User: A phenylalanine sits on a strand of the Actinomyces ATP synthase epsilon chain, in a site made of strands, loops and a helix. What does this target want from a minibinder?

Target sequence: MAGALSVEVVSRDGGRAWTGQAAQVTVPLADGQLGVLPGRQPVLALVGRGAVRIVSDDGVVKVPVAGGFCSVDHDVITVAADAAGDGAGQARVSDELAEAVNASDAED

Starting binder: PSEEEKEEIIQRLRYMFFKKLRSKVVEYLRKYGDGTEGFEELMKDLREIREEFLKLKEEVENQ

Co-folded model of the target and the binder:
Amino acid sequence: MAGALSVEVVSRDGGRAWTGQAAQVTVPLADGQLGVLPGRQPVLALVGRGAVRIVSDDGVVKVPVAGGFCSVDHDVITVAADAAGDGAGQARVSDELAEAVNASDAED
Amino acid sequence: PSEEEKEEIIQRLRYMFFKKLRSKVVEYLRKYGDGTEGFEELMKDLREIREEFLKLKEEVENQ
Repeated sequence: MAGALSVEVVSRDGGRAWTGQAAQVTVPLADGQLGVLPGRQPVLALVGRGAVRIVSDDGVVKVPVAGGFCSVDHDVITVAADAAGDGAGQARVSDELAEAVNASDAED
Repeated sequence: PSEEEKEEIIQRLRYMFFKKLRSKVVEYLRKYGDGTEGFEELMKDLREIREEFLKLKEEVENQ
């Protein structure tokens, strides 16, 4: 078997989104996409609006997301989305993470 | 506690988990931006937060 990624997609409200193992994951970013295969170097990225595409032995799953961040570390992927699942389609994409970072810059 | 009460507790735990992760990520980005200094320490901190969340969630589920 090829290596496996451990995937956890969680939402701001703490509701269920998705948990499982995958061979490949693609995460929508604010300015592109992040592709993840087993063995990828650690990365932190900002999540845009779209769907997390999860490829597993059982097929392809798409989890709608809007906003947040994604971290990859030693084949563990955590997507902490501002909205995930059914709610992501109607949720406003919030740049709260970017705004929090920018606000601290404003306080020199 | 009922199953509905357990689910409410778990949802509060997920919210706290999300906030802790975000706080650490914001802290890292403010200090290092797009550099790699402190990245391994950040990933260790995120891992510890995730492990604590999973432990607490399991404890609630076993009540």

Advisor: That residue is target Phe69, and the binder's first helix lies across it while the second reaches toward target Pro42 and Asp73. All structures and binding effects here are inferred by computation, not observed.

User: What does Phe17→Tyr do in the binder's first helix?

Advisor: The predicted effect is strongly positive, and this design becomes the incumbent, the best so far and the base for further replacements. Phenylalanine rests on target Val10, whereas tyrosine only grazes target Glu8 and Thr78. Elsewhere, binder Arg14 gains target Val10 and Arg16, and binder Arg22 hydrogen-bonds to target Ser94, though some contacts with the target helix disappear. A hydroxyl may suit these polar neighbours, but such faint contacts hardly explain so large a gain.

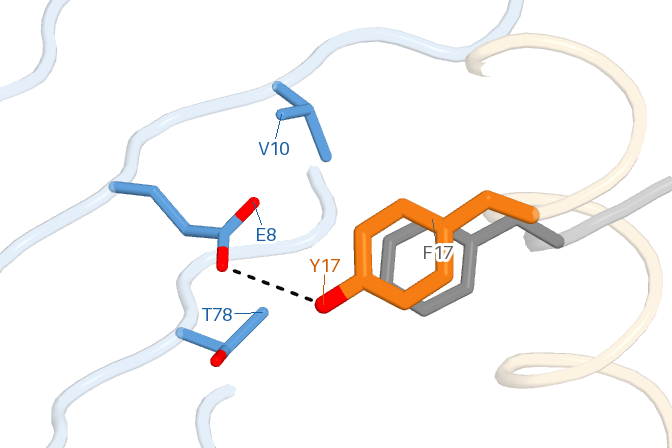
Phe17→Tyr, with the old side chain gray, the new one orange, and target Glu8, Val10 and Thr78 blue. Here and below, any dashes link polar atoms that lie close in one sampled model; the discussion ignores those that don't recur across predictions.

User: What about Phe39→Leu in the second helix?

Advisor: Its predicted effect is positive, so Leu39 carries forward. The ring touches target Pro42 and Val43; leucine keeps only Pro42, while binder Met43 gains contact with target Val43 and Ser71. A smaller side chain may let that neighbour settle closer.

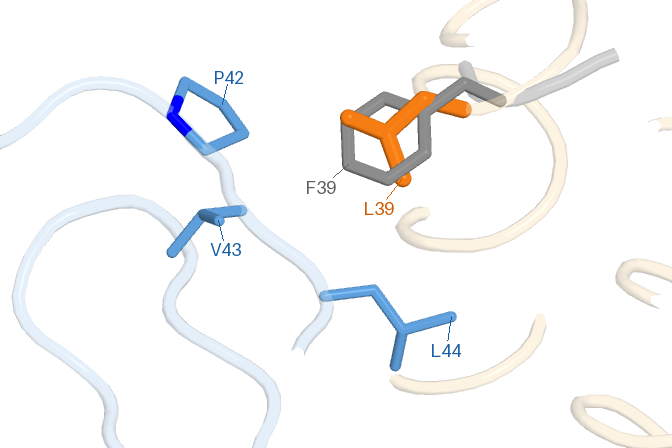
Phe39→Leu beside target Pro42, Val43 and Leu44.

User: And Phe18→Tyr/Arg30→Lys, both in the first helix?

Advisor: The prediction is neutral, and the incumbent stays. Tyr18 keeps the ring's contacts with target Ser11, Arg12, Ala80 and Ala81 and adds a hydrogen bond to target Asp82. Lys30, like arginine, meets target Ala100. The new bond may merely repay the cost of taking a hydroxyl out of water.

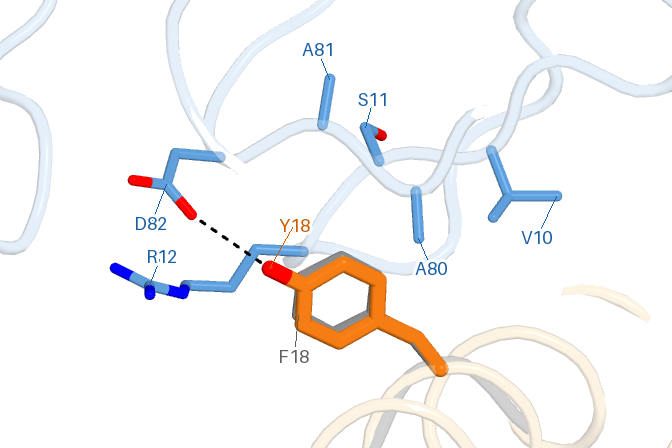
Phe18→Tyr among target Ser11, Arg12, Ala80, Ala81 and Asp82.

User: How does Arg22→Tyr fare, midway along the first helix?

Advisor: It has a positive predicted effect and joins the incumbent. Arginine forms salt bridges with target Asp82 and Glu96 and a hydrogen bond with Ser94, but sits near the like charge of target Arg12. Tyrosine gives up those bonds, hydrogen-bonds to that arginine, and lies against it and target Phe69, Glu96 and Leu97. Removing repulsion and covering nonpolar surface plausibly outweigh the lost bridges.

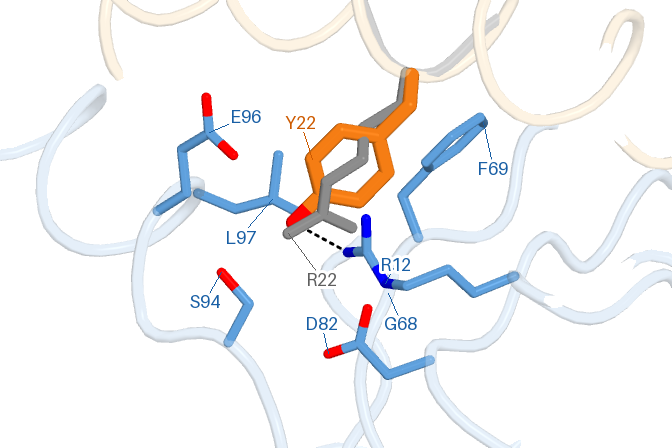
Arg22→Tyr with target Arg12, Phe69, Asp82, Glu96 and Leu97.

User: One turn along, what does Val25→Met do?

Advisor: The predicted effect is negative, so valine stays. Methionine retains target Leu44 and Phe69 and also reaches Leu97. However, binder Tyr22 stops leaning on target Arg12, binder Leu39 leaves target Pro42, and the backbone of binder Gly33 loses its hydrogen bond to target Ser104. The longer chain may push the surrounding interface out of place.

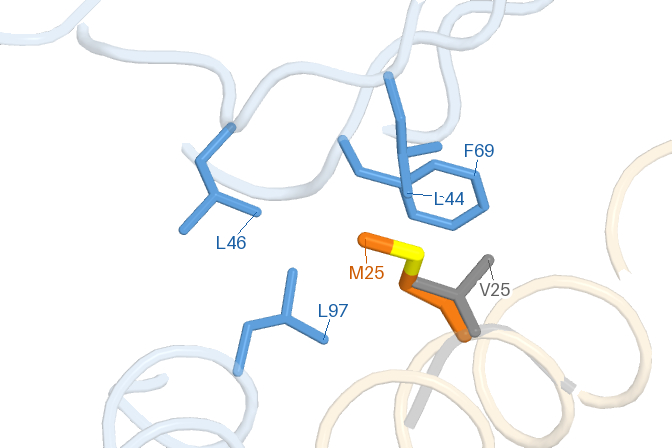
Val25→Met near target Leu44, Leu46, Phe69 and Leu97.

User: And Tyr32→Arg, at the end of the first helix?

Advisor: This design is set aside with a negative predicted effect. Tyrosine brushes target Ser104, while arginine finds no lasting partner. That small loss explains little; the ring might instead help support the binder's own shape.

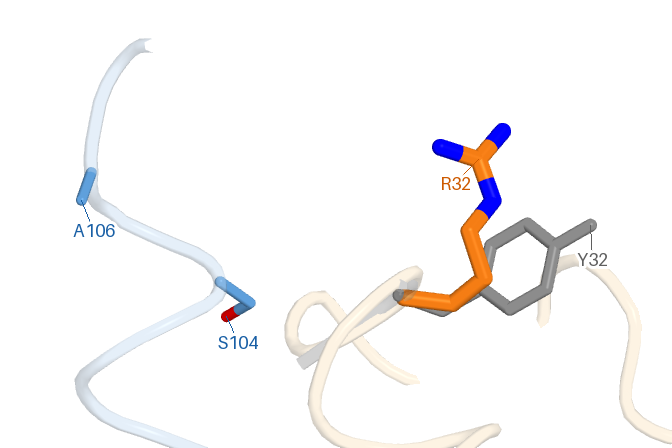
Tyr32→Arg near target Ser104 and Ala106.

User: What comes of Tyr15→Ala/Asp34→Met, in the first helix and the connecting loop?

Advisor: Together their predicted effect is positive, and both carry forward. Tyr15 lies against target Asp13, whereas alanine only skims that loop, and binder Gln11 gains a hydrogen bond to the Asp13 backbone. Asp34 scarcely reaches target Val101, while methionine settles against it and target Leu46. A nonpolar chain should suit that patch better than a charge, but neither replacement is tested alone.

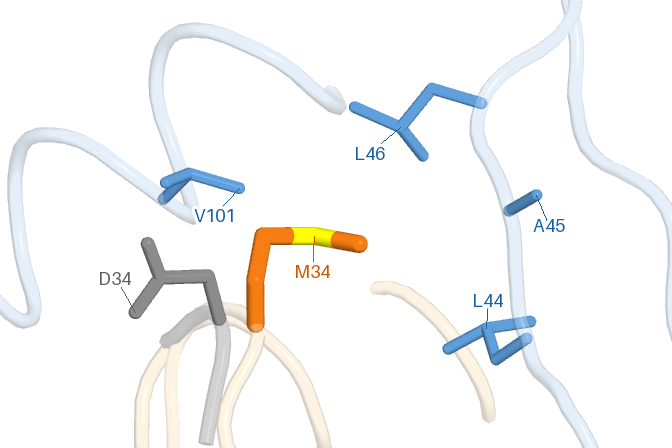
Asp34→Met beside target Leu44, Ala45, Leu46 and Val101.

User: How about Arg30→Lys/Met34→Leu?

Advisor: Predicted binding is essentially unchanged, and so is the incumbent. Lys30 preserves the contact with target Ala100. Leu34 holds target Val101 but loses Leu46, suggesting that methionine's full reach is dispensable.

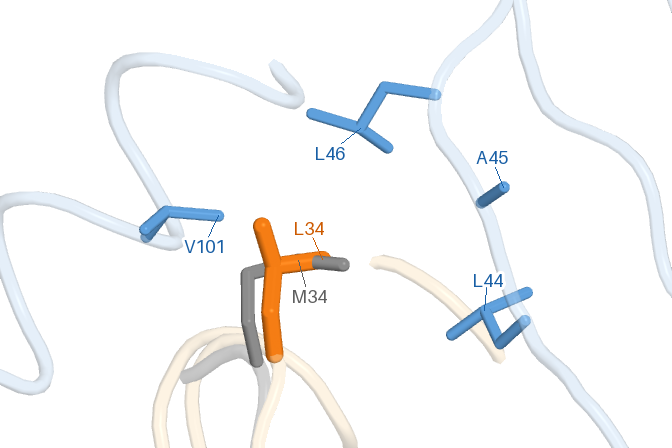
Met34→Leu with target Leu46 and Val101.

User: What does Gln11→Arg do, earlier in the first helix?

Advisor: The predicted effect is neutral, leaving Gln11 in place. Both side chains hydrogen-bond to the backbone of target Asp13 and touch Gly14, though arginine loses target Gly15. Either donor seems adequate.

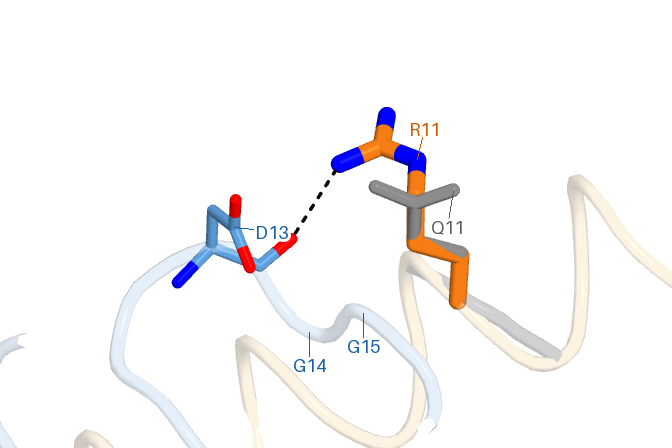
Gln11→Arg beside target Asp13, Gly14 and Gly15.

User: And Lys31→Arg, near that helix's end?

Advisor: It makes no appreciable predicted difference and is not kept. Each only grazes target Ser104, so the same charge remains at the fringe of the interface.

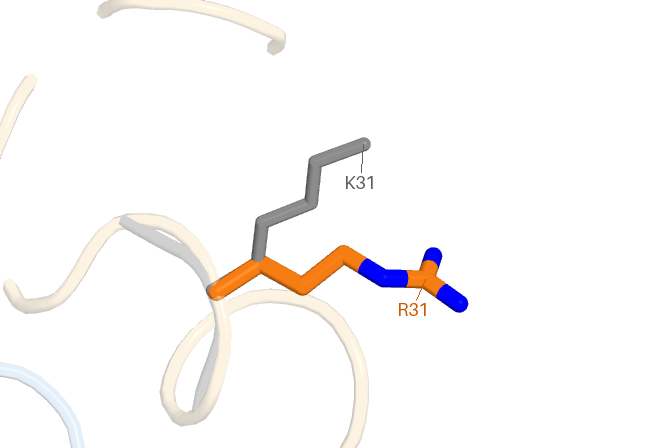
Lys31→Arg, with no target residue close enough to be drawn.

User: What happens with Gln11→Tyr/Tyr22→His?

Advisor: The predicted effect is negative, and the incumbent stands. Tyr11 lies along target Asp13, Gly14 and Gly15 without glutamine's hydrogen bond. His22 meets target Phe69, Glu96 and Leu97 as tyrosine does, but with a smaller, more polar ring, and binder Val26 loses target Glu96. Either replacement, or both, could be responsible.

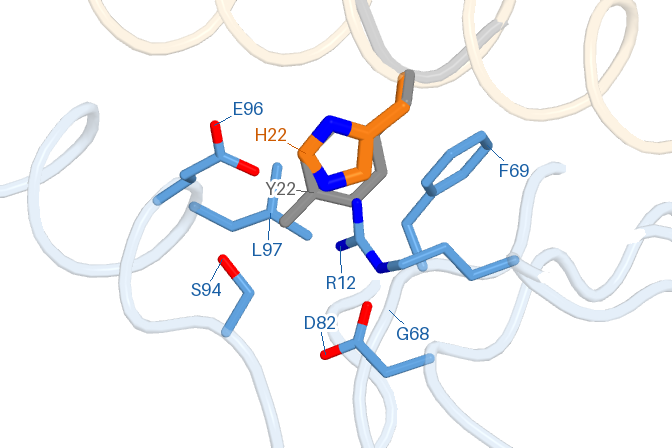
Tyr22→His among target Arg12, Phe69, Glu96 and Leu97.

User: How does Gln11→Asn compare?

Advisor: It comes out level in the predictions, so glutamine remains. The shorter amide keeps target Gly14 but loses Gly15 and the bond to the Asp13 backbone, while binder Arg14 gains target Val10. That hydrogen bond therefore looks nonessential.

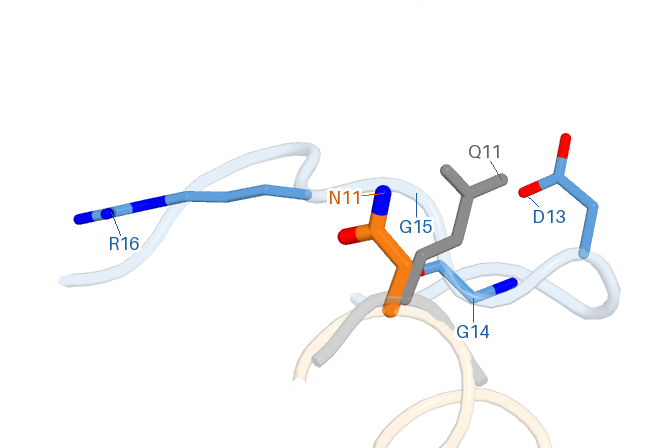
Gln11→Asn near target Asp13, Gly14, Gly15 and Arg16.

User: Back in the second helix, what about Leu39→Ile?

Advisor: The incumbent holds, as the predicted effect is neutral. Isoleucine keeps target Pro42 and adds Val43. Phenylalanine touches both too, yet fares worse than leucine, so compact aliphatic shape may matter more than reaching Val43.

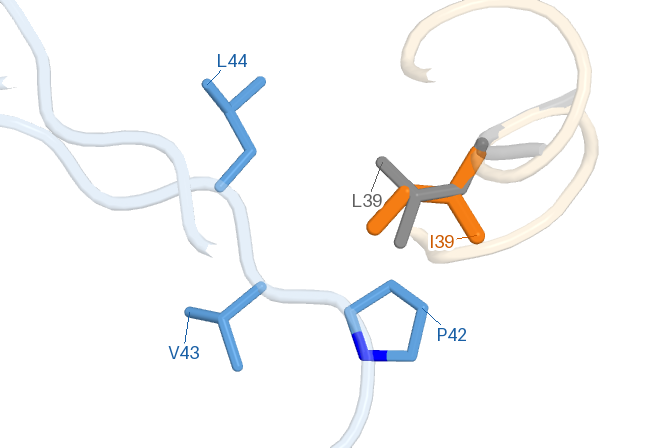
Leu39→Ile beside target Pro42, Val43 and Leu44.

User: And Ala15→Ser/Phe18→Leu in the first helix?

Advisor: The predicted effect is strongly negative, and neither is kept. Of alanine's faint contacts, Ser15 retains only target Gly14. Leu18 still meets target Val10, Ser11, Arg12 and Ala80 but loses Ala81. Binder Gln11 lets go of the target loop, while binder Tyr22 gains target Arg12 and Ala80. Leucine may underfill the ring's space and prompt a rearrangement, though this design cannot separate the replacements.

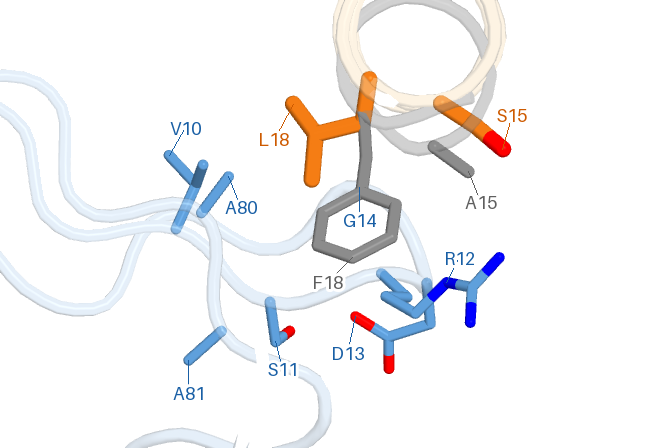
Ala15→Ser/Phe18→Leu with target Val10, Arg12, Gly14, Ala80 and Ala81.

User: What does Arg30→Met do?

Advisor: Its predicted effect is negligible, and arginine stays. Both rest against target Ala100, which suggests that this contact uses the chain's hydrocarbon portion and needs no charge.

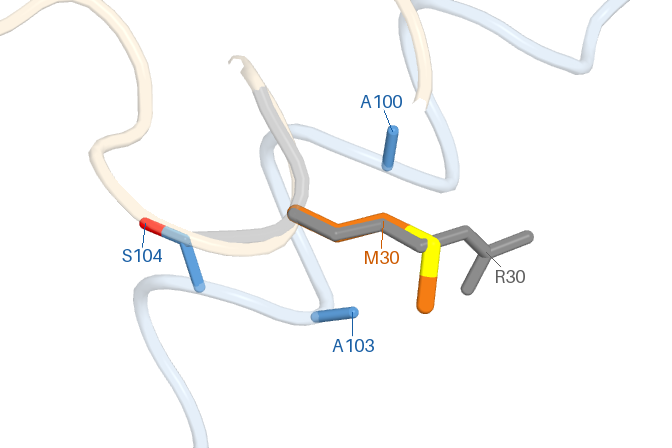
Arg30→Met near target Ala100, Ala103 and Ser104.

User: What about reversing a charge with Lys31→Glu?

Advisor: The prediction is neutral, so lysine remains. Glutamate skims target Ser104 just as lysine does, and the target appears indifferent to the sign of the charge here.

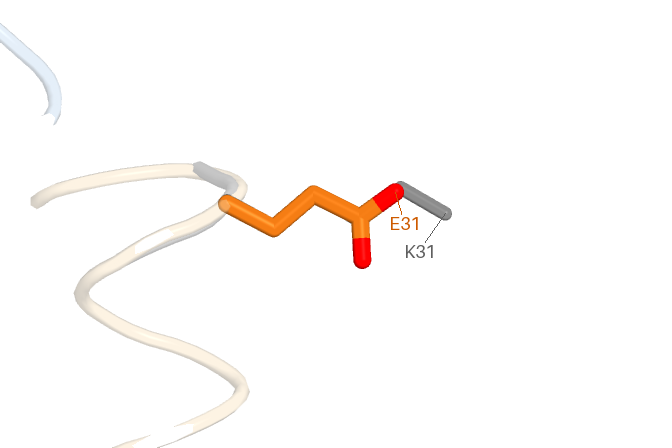
Lys31→Glu, with no target residue near enough to be drawn.

User: How does Gln11→Arg/Ala15→Ser fare?

Advisor: Predicted binding stays about the same, and the incumbent is retained. Arg11 keeps the bond to the target Asp13 backbone but loses Gly15. Ser15 hydrogen-bonds to the backbone of target Arg12, which alanine only brushes. Since serine is tolerated here, Phe18→Leu is the likelier cause of the earlier large loss.

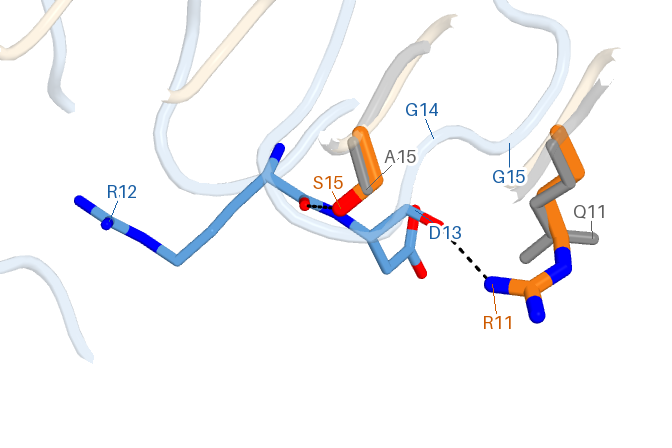
Gln11→Arg/Ala15→Ser beside target Arg12, Asp13, Gly14 and Gly15.

User: Which design ranks highest overall?

Advisor: The one carrying Tyr15→Ala/Phe17→Tyr/Arg22→Tyr/Asp34→Met/Phe39→Leu. Against the start, the predicted effect is strongly positive, and the interface is modelled with confidence.

Its sequence: PSEEEKEEIIQRLRAMYFKKLYSKVVEYLRKYGMGTEGLEELMKDLREIREEFLKLKEEVENQ

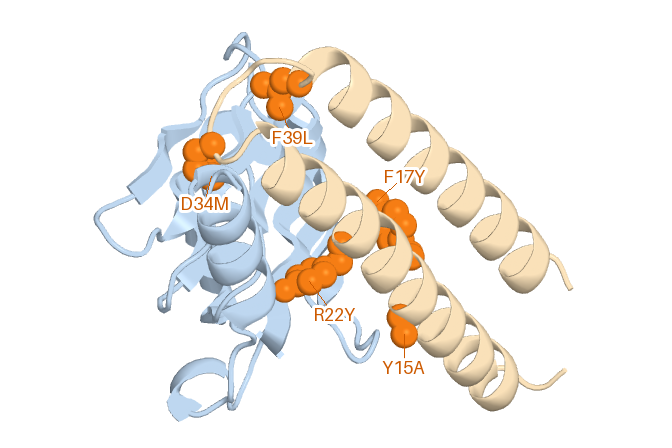
The whole final complex, with the target pale blue, the binder pale orange, and side chains that differ from the start as orange spheres.

User: So what does this target want from a binder?

Advisor: The predictions favor aromatic rings along the binder's first helix. Tyr17, in the final model, touches target Val10 and hydrogen-bonds to Glu8. Phe18 sits between target Arg12 and Ala80, where tyrosine also seems acceptable. Tyr22 covers target Phe69 and Leu97.

Around them, the predictions favor aliphatic binder residues: a small valine at 25 against target Leu44 and Phe69, leucine or isoleucine at 39 against target Pro42, and probably methionine or leucine at 34 against target Val101, with alanine or serine at 15. Binder Leu21, Leu29 and Met43 add nonpolar contact, and binder Arg47 and Arg50 form salt bridges with target Asp73 and Glu8 respectively, though none of these is varied. Binder positions 30 and 31 are permissive, and 11 accepts glutamine, asparagine or arginine.

The predictions argue against arginine at binder positions 22 or 32, methionine at 25, phenylalanine at 17 or 39, the pairing of Tyr11 with His22, and probably any loss of the ring at 18.